# Substitutions in a minibinder against a Dethiosulfatarculus sandiegensis nuclease

Target nuclease: MIRALDGDSLIVKIGDSHKEIRLFGIDCPEWKQPYADQAKACSQSFAGQRVKVKSVGKDSHGRLLATIILRNGQSLNRTLVAKGLAWHYRRYCRDPVLADLEVKARKAGLGLWQDADPMPPWVWRRQKKPETYRINKKNSSRSLLHGNRKSRVFHRKTCKYYNCKNCTVIFRSRKEALSKGYRPCKLCKP

Starting binder, 83 residues: NDEELIEDALDVLYDYEDGYFPGLSAANGELPVRLLRAFVRLMEERGVENLSDKQQQMYEAAQEILARYGKQKPEPIKEYEAQ

This is the structural model for those sequences.
């Protein structure tokens, strides 16, 4: 293991390549969130150690999603949860061992569980989002709707009919398309 | 329960944008894909024309993710020795 970037993000060397690791099934406190520095320090304490990387795939940014097995045979992922330095991220991982370790850490008041009402990192990240959900600028251009000027049906970008010959009318929203007398495609259900 | 599903779907959509979406793996049993499918079904049951602006954007984003990941096979677990 080369270094920790934060509690749940690491750099390792596999062969001649450096790889970014995201620890699978857990979520550490975010930067500036309470206990973030302690979670990072815990993961960093294993720098210089040879580890086993059990990769379960890649995340949407291309990091290796993995369980890290330490020299003593223990999981770093489980160690962080057991110390109250990470949450079991149940949305993405059904691991009864992680669930049990989280319950035990909470009951013992360890790490982040010293606080009466600790904020999960996914709640923390969400507070920095707009009040209304919206796709970033790249994705919002993909949400344009196309209307067929003959059939008066409108389609979303993923529809096989989105770029049909008569699909020359563009709407920014469902409300606009409906207000102009267009009806939603029964297939793509825009 | 429906409100929990909508809130969970919102979290998955933000995680996707932030790079925390795990995709498909044998270890997660397609949980995030299954969650987005349940959300899409709920929106369709309410009627797509009746959705709020927020729900419509979530519906569209979820459909795009499902189009990308809904037919992919889960990646197998791979093991590496690392420094």
């Amino acid at each position: 293991m080369i270094r920790a970037l934060d509690g749940d993000s690491l750099i390792v060397k596999i062969g001649d390549s450096h790889k970014e690791i995201r620890l699978f099934g857990i979520d550490c406190p975010e930067w500036k969130q309470p206990y973030a520095d302690q979670a990072k320090a815990c993961s960093q304490s294993f720098a210089g150690q040879r580890v086993k990387v059990k990769s379960v795939g890649k995340d949407s940014h291309g990091r290796l999603l993995a369980t890290i097995i330490l020299r003593n045979g223990q999981s770093l992922n489980r160690t962080l949860v057991a110390k109250g330095l990470a949450w079991h991220y149940r949305r993405y991982c059904r691991d009864p061992v992680l669930a049990d370790l989280e319950v035990k850490a909470r009951k013992a008041g360890l790490g982040l569980w010293q606080d009466a009402d600790p904020m999960p990192p996914w709640v923390w990240r969400r507070q920095k989002k707009p009040e209304t959900y919206r796709i970033n600028k790249k994705n919002s251009s993909r949400s344009l709707l196309h209307g067929n000027r003959k059939s008066r049906v409108f389609h979303r970008k993923t529809c096989k009919y989105y770029n049909c010959k008569n699909c020359t009318v563009i709407f920014r929203s469902r409300k606009e398309a409906l207000s102009k007398g267009y009806r939603p495609c029964k297939l793509c259900k825009p | 329960n429906d409100e929990e599903l909508i809130e969970d779907a919102l979290d998955v959509l933000y995680d996707y944008e932030d790079g925390y979406f795990p995709g498909l793996s044998a270890a997660n049993g397609e949980l995030p894909v299954r969650l987005l499918r349940a959300f899409v079904r709920l929106m369709e049951e309410r009627g797509v024309e009746n959705l709020s602006d927020k729900q419509q954007q979530m519906y569209e984003a979820a459909q795009e993710i499902l189009a990308r990941y809904g037919k992919q096979k889960p990646e197998p677990i791979k093991e590496y020795e690392a420094q």

The binder's first helix lies against the target's R91, R125, R126, K129 and Y133, a largely basic surface. The following loop passes target S60 and H61, and a terminal strand pairs with the target's strand around V53. All structures and outcomes here are computed, not measured.

## L51E

Would L51E strengthen the binder's grip on the target?

Prediction: No, binding stays roughly where it was. Neither leucine nor glutamate makes lasting target contact from this loop position, so the starting design remains the running best.

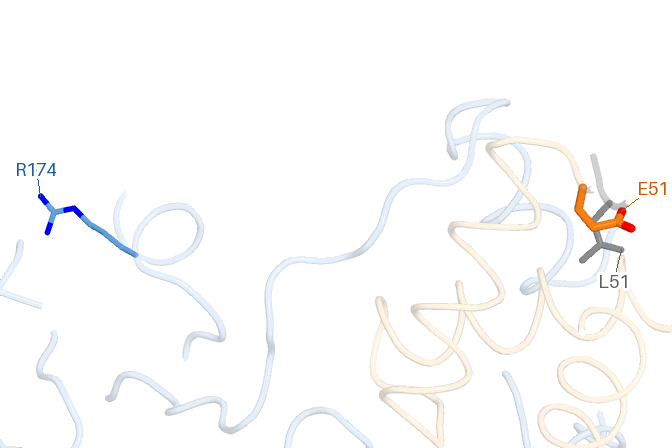
L51E near target R174, with the old side chain gray, the new one orange and target residues blue. The close-ups each come from a single predicted structure, whose polar contacts are dashed; the text goes by what most predictions agree on, which may be fewer bonds.

## D11V

How would you describe the impact of D11V on binding?

Prediction: Positive, most likely. In the first helix, aspartate forms salt bridges with target R91 and R126; valine instead nestles against target Y89, R91 and W122. The aromatic rings and arginine's hydrocarbon stem apparently favor a nonpolar neighbor. This variant becomes the running best.

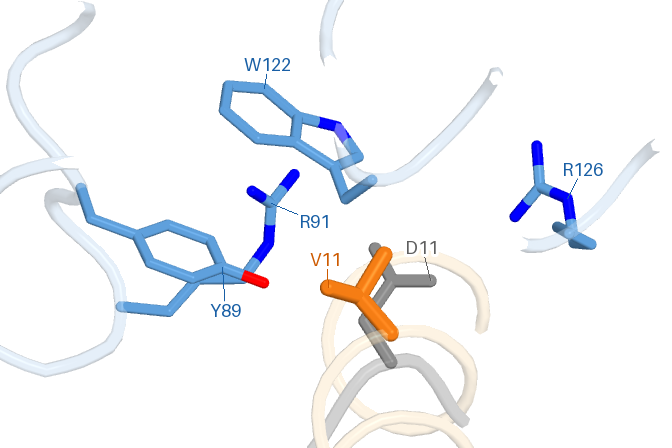
D11V with target Y89, R91, W122 and R126.

## D15K, E17K, K78E and E79Q

Do D15K, E17K, K78E and E79Q together make this a weaker binder?

Prediction: Yes, much weaker, with no reliable placement on the target. Binder D15 had hydrogen-bonded to target Y89 and Y92 and paired with R125, while binder E17 bonded to target N136's backbone. Lysines may be repelled by this basic surface, though the strand substitutions, beside target K54 and S55, could also contribute.

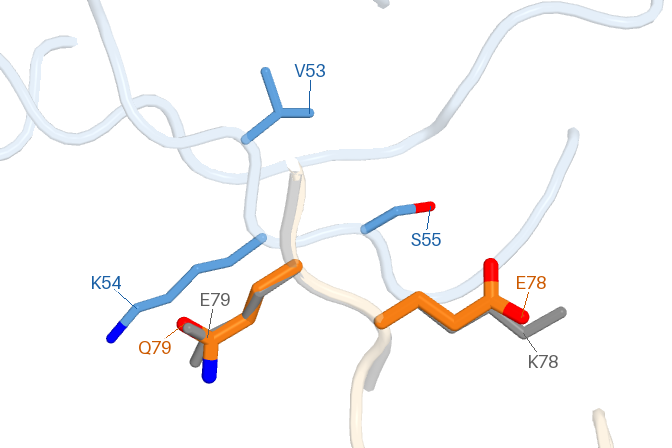
K78E and E79Q with target V53, K54 and S55.

## G23V, E60M and E81Y

In which direction do G23V, E60M and E81Y push binding?

Prediction: Upward. In the third helix, E60 hardly reaches the target, whereas methionine settles against target H146, C167, T168, V169 and I170. Binder Y81 leans on target K52, and binder V23 grazes target K58. Burying methionine is a plausible explanation, but no variant isolates it. All three enter the running best.

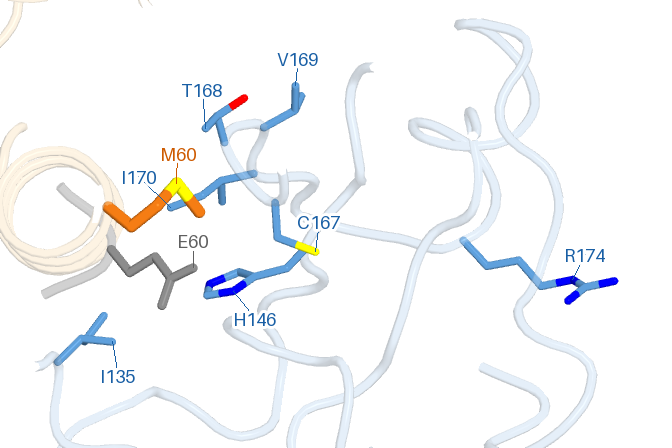
E60M with target H146, C167, T168, V169 and I170.

## Y20R, L24N, N28G and P32A

Do Y20R, L24N, N28G and P32A give better affinity than the running best has?

Prediction: Yes, better affinity. Binder position 20 trades contact with target L65 and Y92 for a salt bridge to E30, though near the like-charged R22 and R125. Binder N24 hydrogen-bonds to target K58's backbone, G28 gives up target V56, and A32 keeps target Y92. The loop also gains backbone bonds to target S60 and H61, suggesting a better overall fit. All four join the running best.

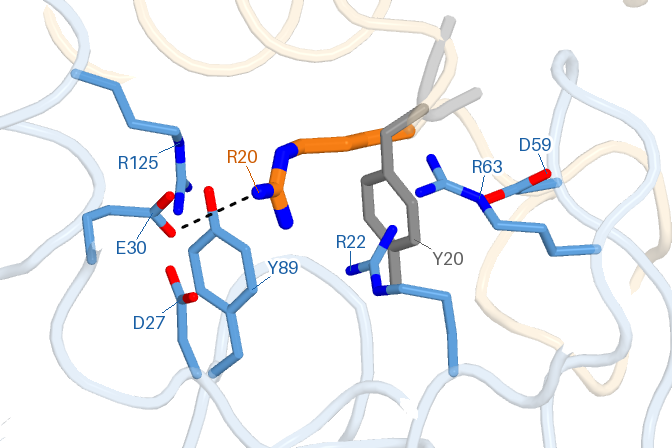
Y20R with target R22, E30 and R125.

## F21Q

Would F21Q tighten the binder's hold?

Prediction: No, it weakens the grip. Binder F21 bonds through its backbone to target S60; glutamine instead rests against target Y89 and Y92, and the binder shifts. Phenylalanine may help hold the loop in its bonding shape.

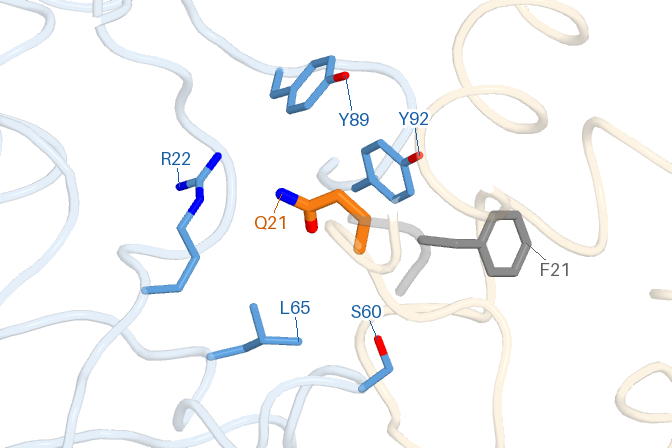
F21Q with target S60, Y89 and Y92.

## R20Y

What impact does R20Y have on binding?

Prediction: Negligible, most likely. Restoring tyrosine keeps contact with target R125 but loses the E30 salt bridge and some loop backbone bonds. Relief from neighboring positive charges may compensate. Arginine stays, although it alone seems unlikely to explain the earlier gain.

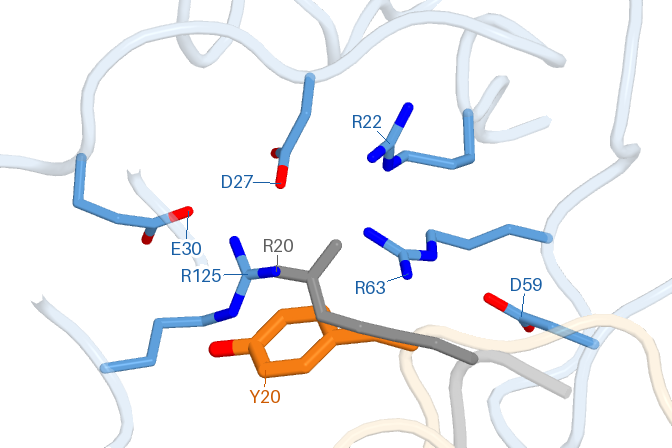
R20Y with target R22, E30 and R125.

## Y16W

Might Y16W make this a weaker binder?

Prediction: Not weaker, just equivalent. At this first-helix position, tryptophan gives up tyrosine's hydrogen bond to target N139's backbone but touches both N139 and I135. The exchange appears even, and tyrosine stays.

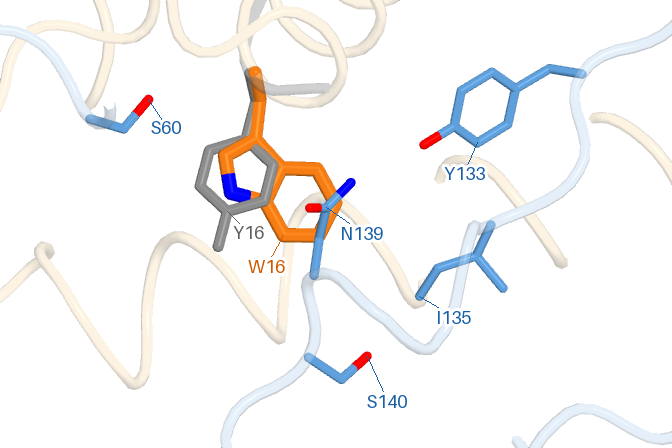
Y16W with target I135 and N139.

## D18Y, G19N, A27L and D53Q

Which way do D18Y, G19N, A27L and D53Q move binding?

Prediction: Downward. Binder Y18 still touches target K129 but cannot form aspartate's salt bridge. Binder L27 meets target F24 instead of V56, G57 and L65. Binder N19 retains bonds to target S60 and H61, and position 53 stays out of contact. Lost charge pairing or a poorer loop fit could be responsible.

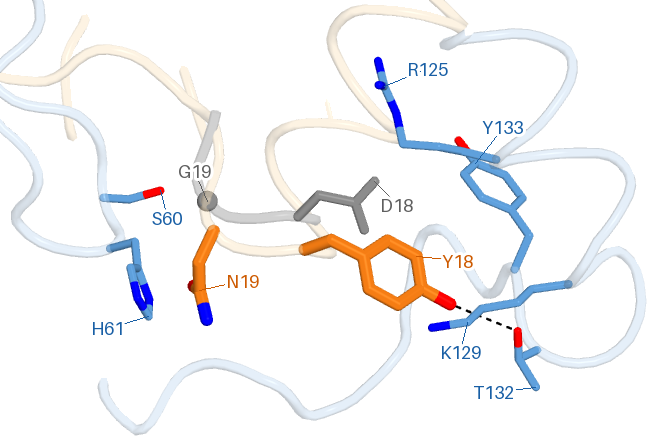
G19N and D18Y with target S60, H61 and K129.

## D8L, Y14H, G19I and A61M

Do D8L, Y14H, G19I and A61M improve affinity over the running best?

Prediction: No, far poorer affinity, and the model cannot settle on a bound arrangement. Leucine removes the charge paired with target R91, and histidine shrinks the ring lying against target R126, K129 and Y133. Isoleucine may strain the loop at target S60, and methionine may crowd target Y133 and I135. Their effects cannot be separated.

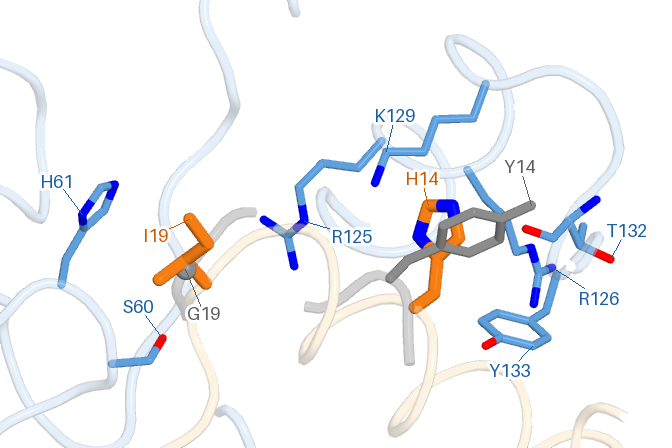
Y14H and G19I with target S60, H61, R126, K129 and Y133.

## P76M

Would P76M firm up the grip?

Prediction: No, binding is about unchanged. Both residues merely brush target S55 from the loop before the strand. Binder Y16 loses contact with target N139, without evident cost. Proline stays.

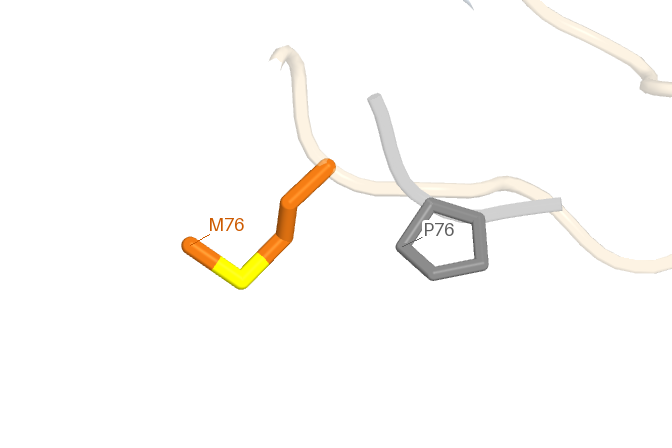
P76M, with no target residue close enough to draw.

## L10E, V12W, F21T and A82Q

How do L10E, V12W, F21T and A82Q affect binding?

Prediction: Very negatively, most likely. Binder E10 gains a salt bridge to target R126 but abandons Y133. Binder T21 loses the backbone bonds to target S60, as glutamine did. Binder W12 stays against target Y92, while binder Q82 swaps contact with target V12 for M1 and V51. The new polar bonds seemingly cannot offset the losses.

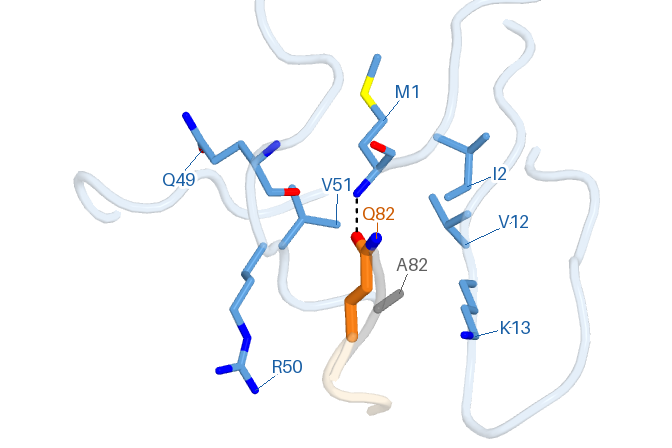
A82Q with target M1, V12 and V51.

## E7K, R20Y, V23P and R68N

Is the binder weaker with E7K, R20Y, V23P and R68N?

Prediction: Yes, far weaker, and its position shifts. Binder K7 loses the salt bridge to target R126. Binder P23, lacking an amide hydrogen, loses the backbone bond to target K58. These are likelier causes than R20Y, neutral alone, or R68N, which removes only a glancing contact with target N139.

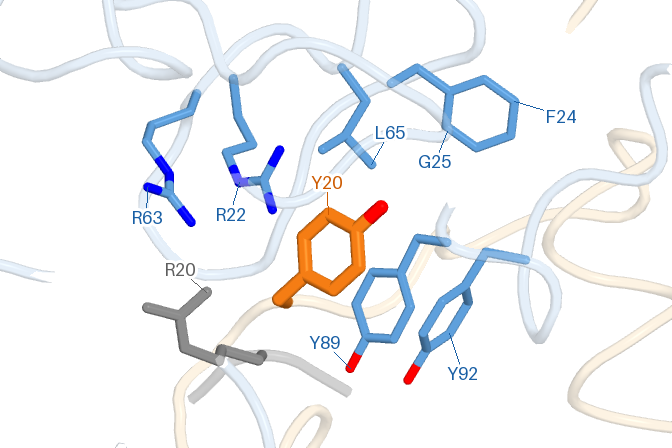
R20Y with target R22, L65, Y89 and Y92.

## E7M, Y16S and D53R

Where do E7M, Y16S and D53R take binding?

Prediction: Downward. Methionine cannot form the salt bridge to target R126, and serine no longer reaches target N139. Binder R53 adds a hydrogen bond to target N163's backbone, apparently too little to compensate.

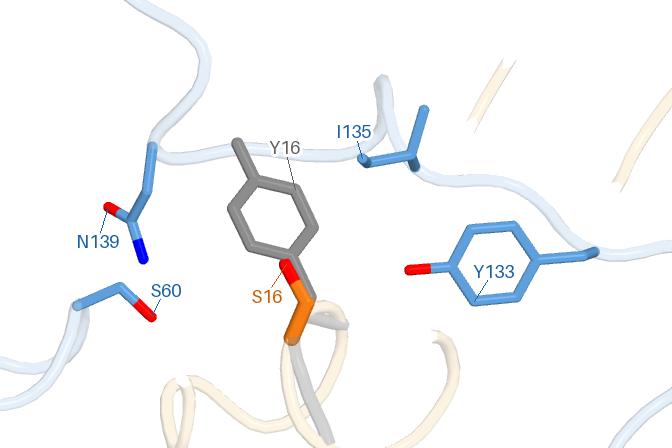
Y16S with target I135 and N139.

## D53F, Y80N and A82R

Do D53F, Y80N and A82R raise affinity above the running best's?

Prediction: No, much poorer affinity. The strand keeps its backbone bonds to target V51 and V53, but binder N80 loses tyrosine's packing against target I14 and V53, and binder R82 loses alanine's against target V12. Binder F53 only skims target N163. Strand pairing probably needs nonpolar side-chain support.

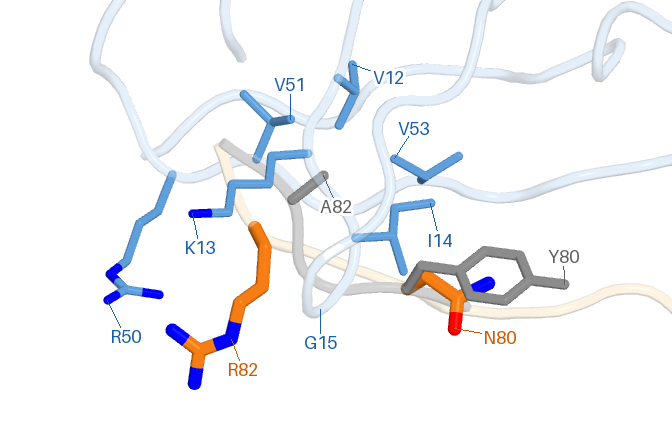
A82R and Y80N with target V12, I14, V51 and V53.

## The overall best design

The best design carries D11V, Y20R, G23V, L24N, N28G, P32A, E60M and E81Y. It is predicted to bind far better than the starting binder, with a confidently modelled interface.

Final sequence: NDEELIEDALVVLYDYEDGRFPVNSAAGGELAVRLLRAFVRLMEERGVENLSDKQQQMYMAAQEILARYGKQKPEPIKEYYAQ

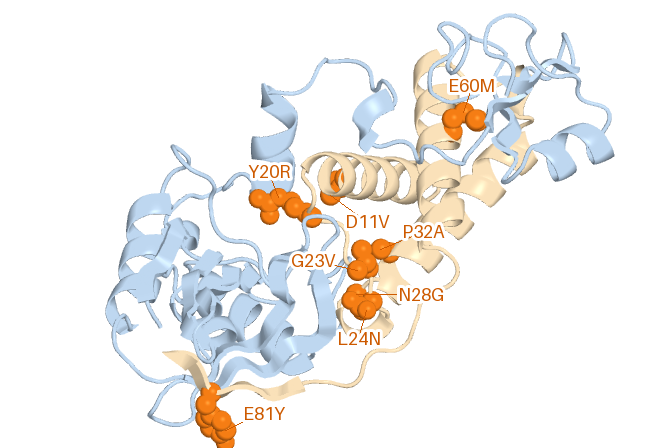
The final complex, with the target pale blue, the binder pale orange and substituted side chains as orange spheres.

## What does this target want from a binder?

The predictions favor a first helix with acidic residues at binder positions 7, 8, 15 and 18, facing target R126, R91, R125 and K129, but nonpolar valine at 11, beside target W122. They also favor binder L10 and Y14 against target Y133, and an aromatic residue at 16.

In the binder's loop, they favor G19, F21, V23 and N24 bonding to target K58, S60 and H61, with a small residue at 27. Position 20 accepts arginine or tyrosine. Elsewhere, they favor binder M60 against the target patch around V169, and binder Y80 and A82 covering the target's nonpolar strand residues.

Only D11V shows an isolated gain and only F21Q an isolated loss, so most other preferences are inferred from combined substitutions. The predictions argue against lysines in place of the first helix's acids, proline at 23, and polar replacements at 21, 80 or 82.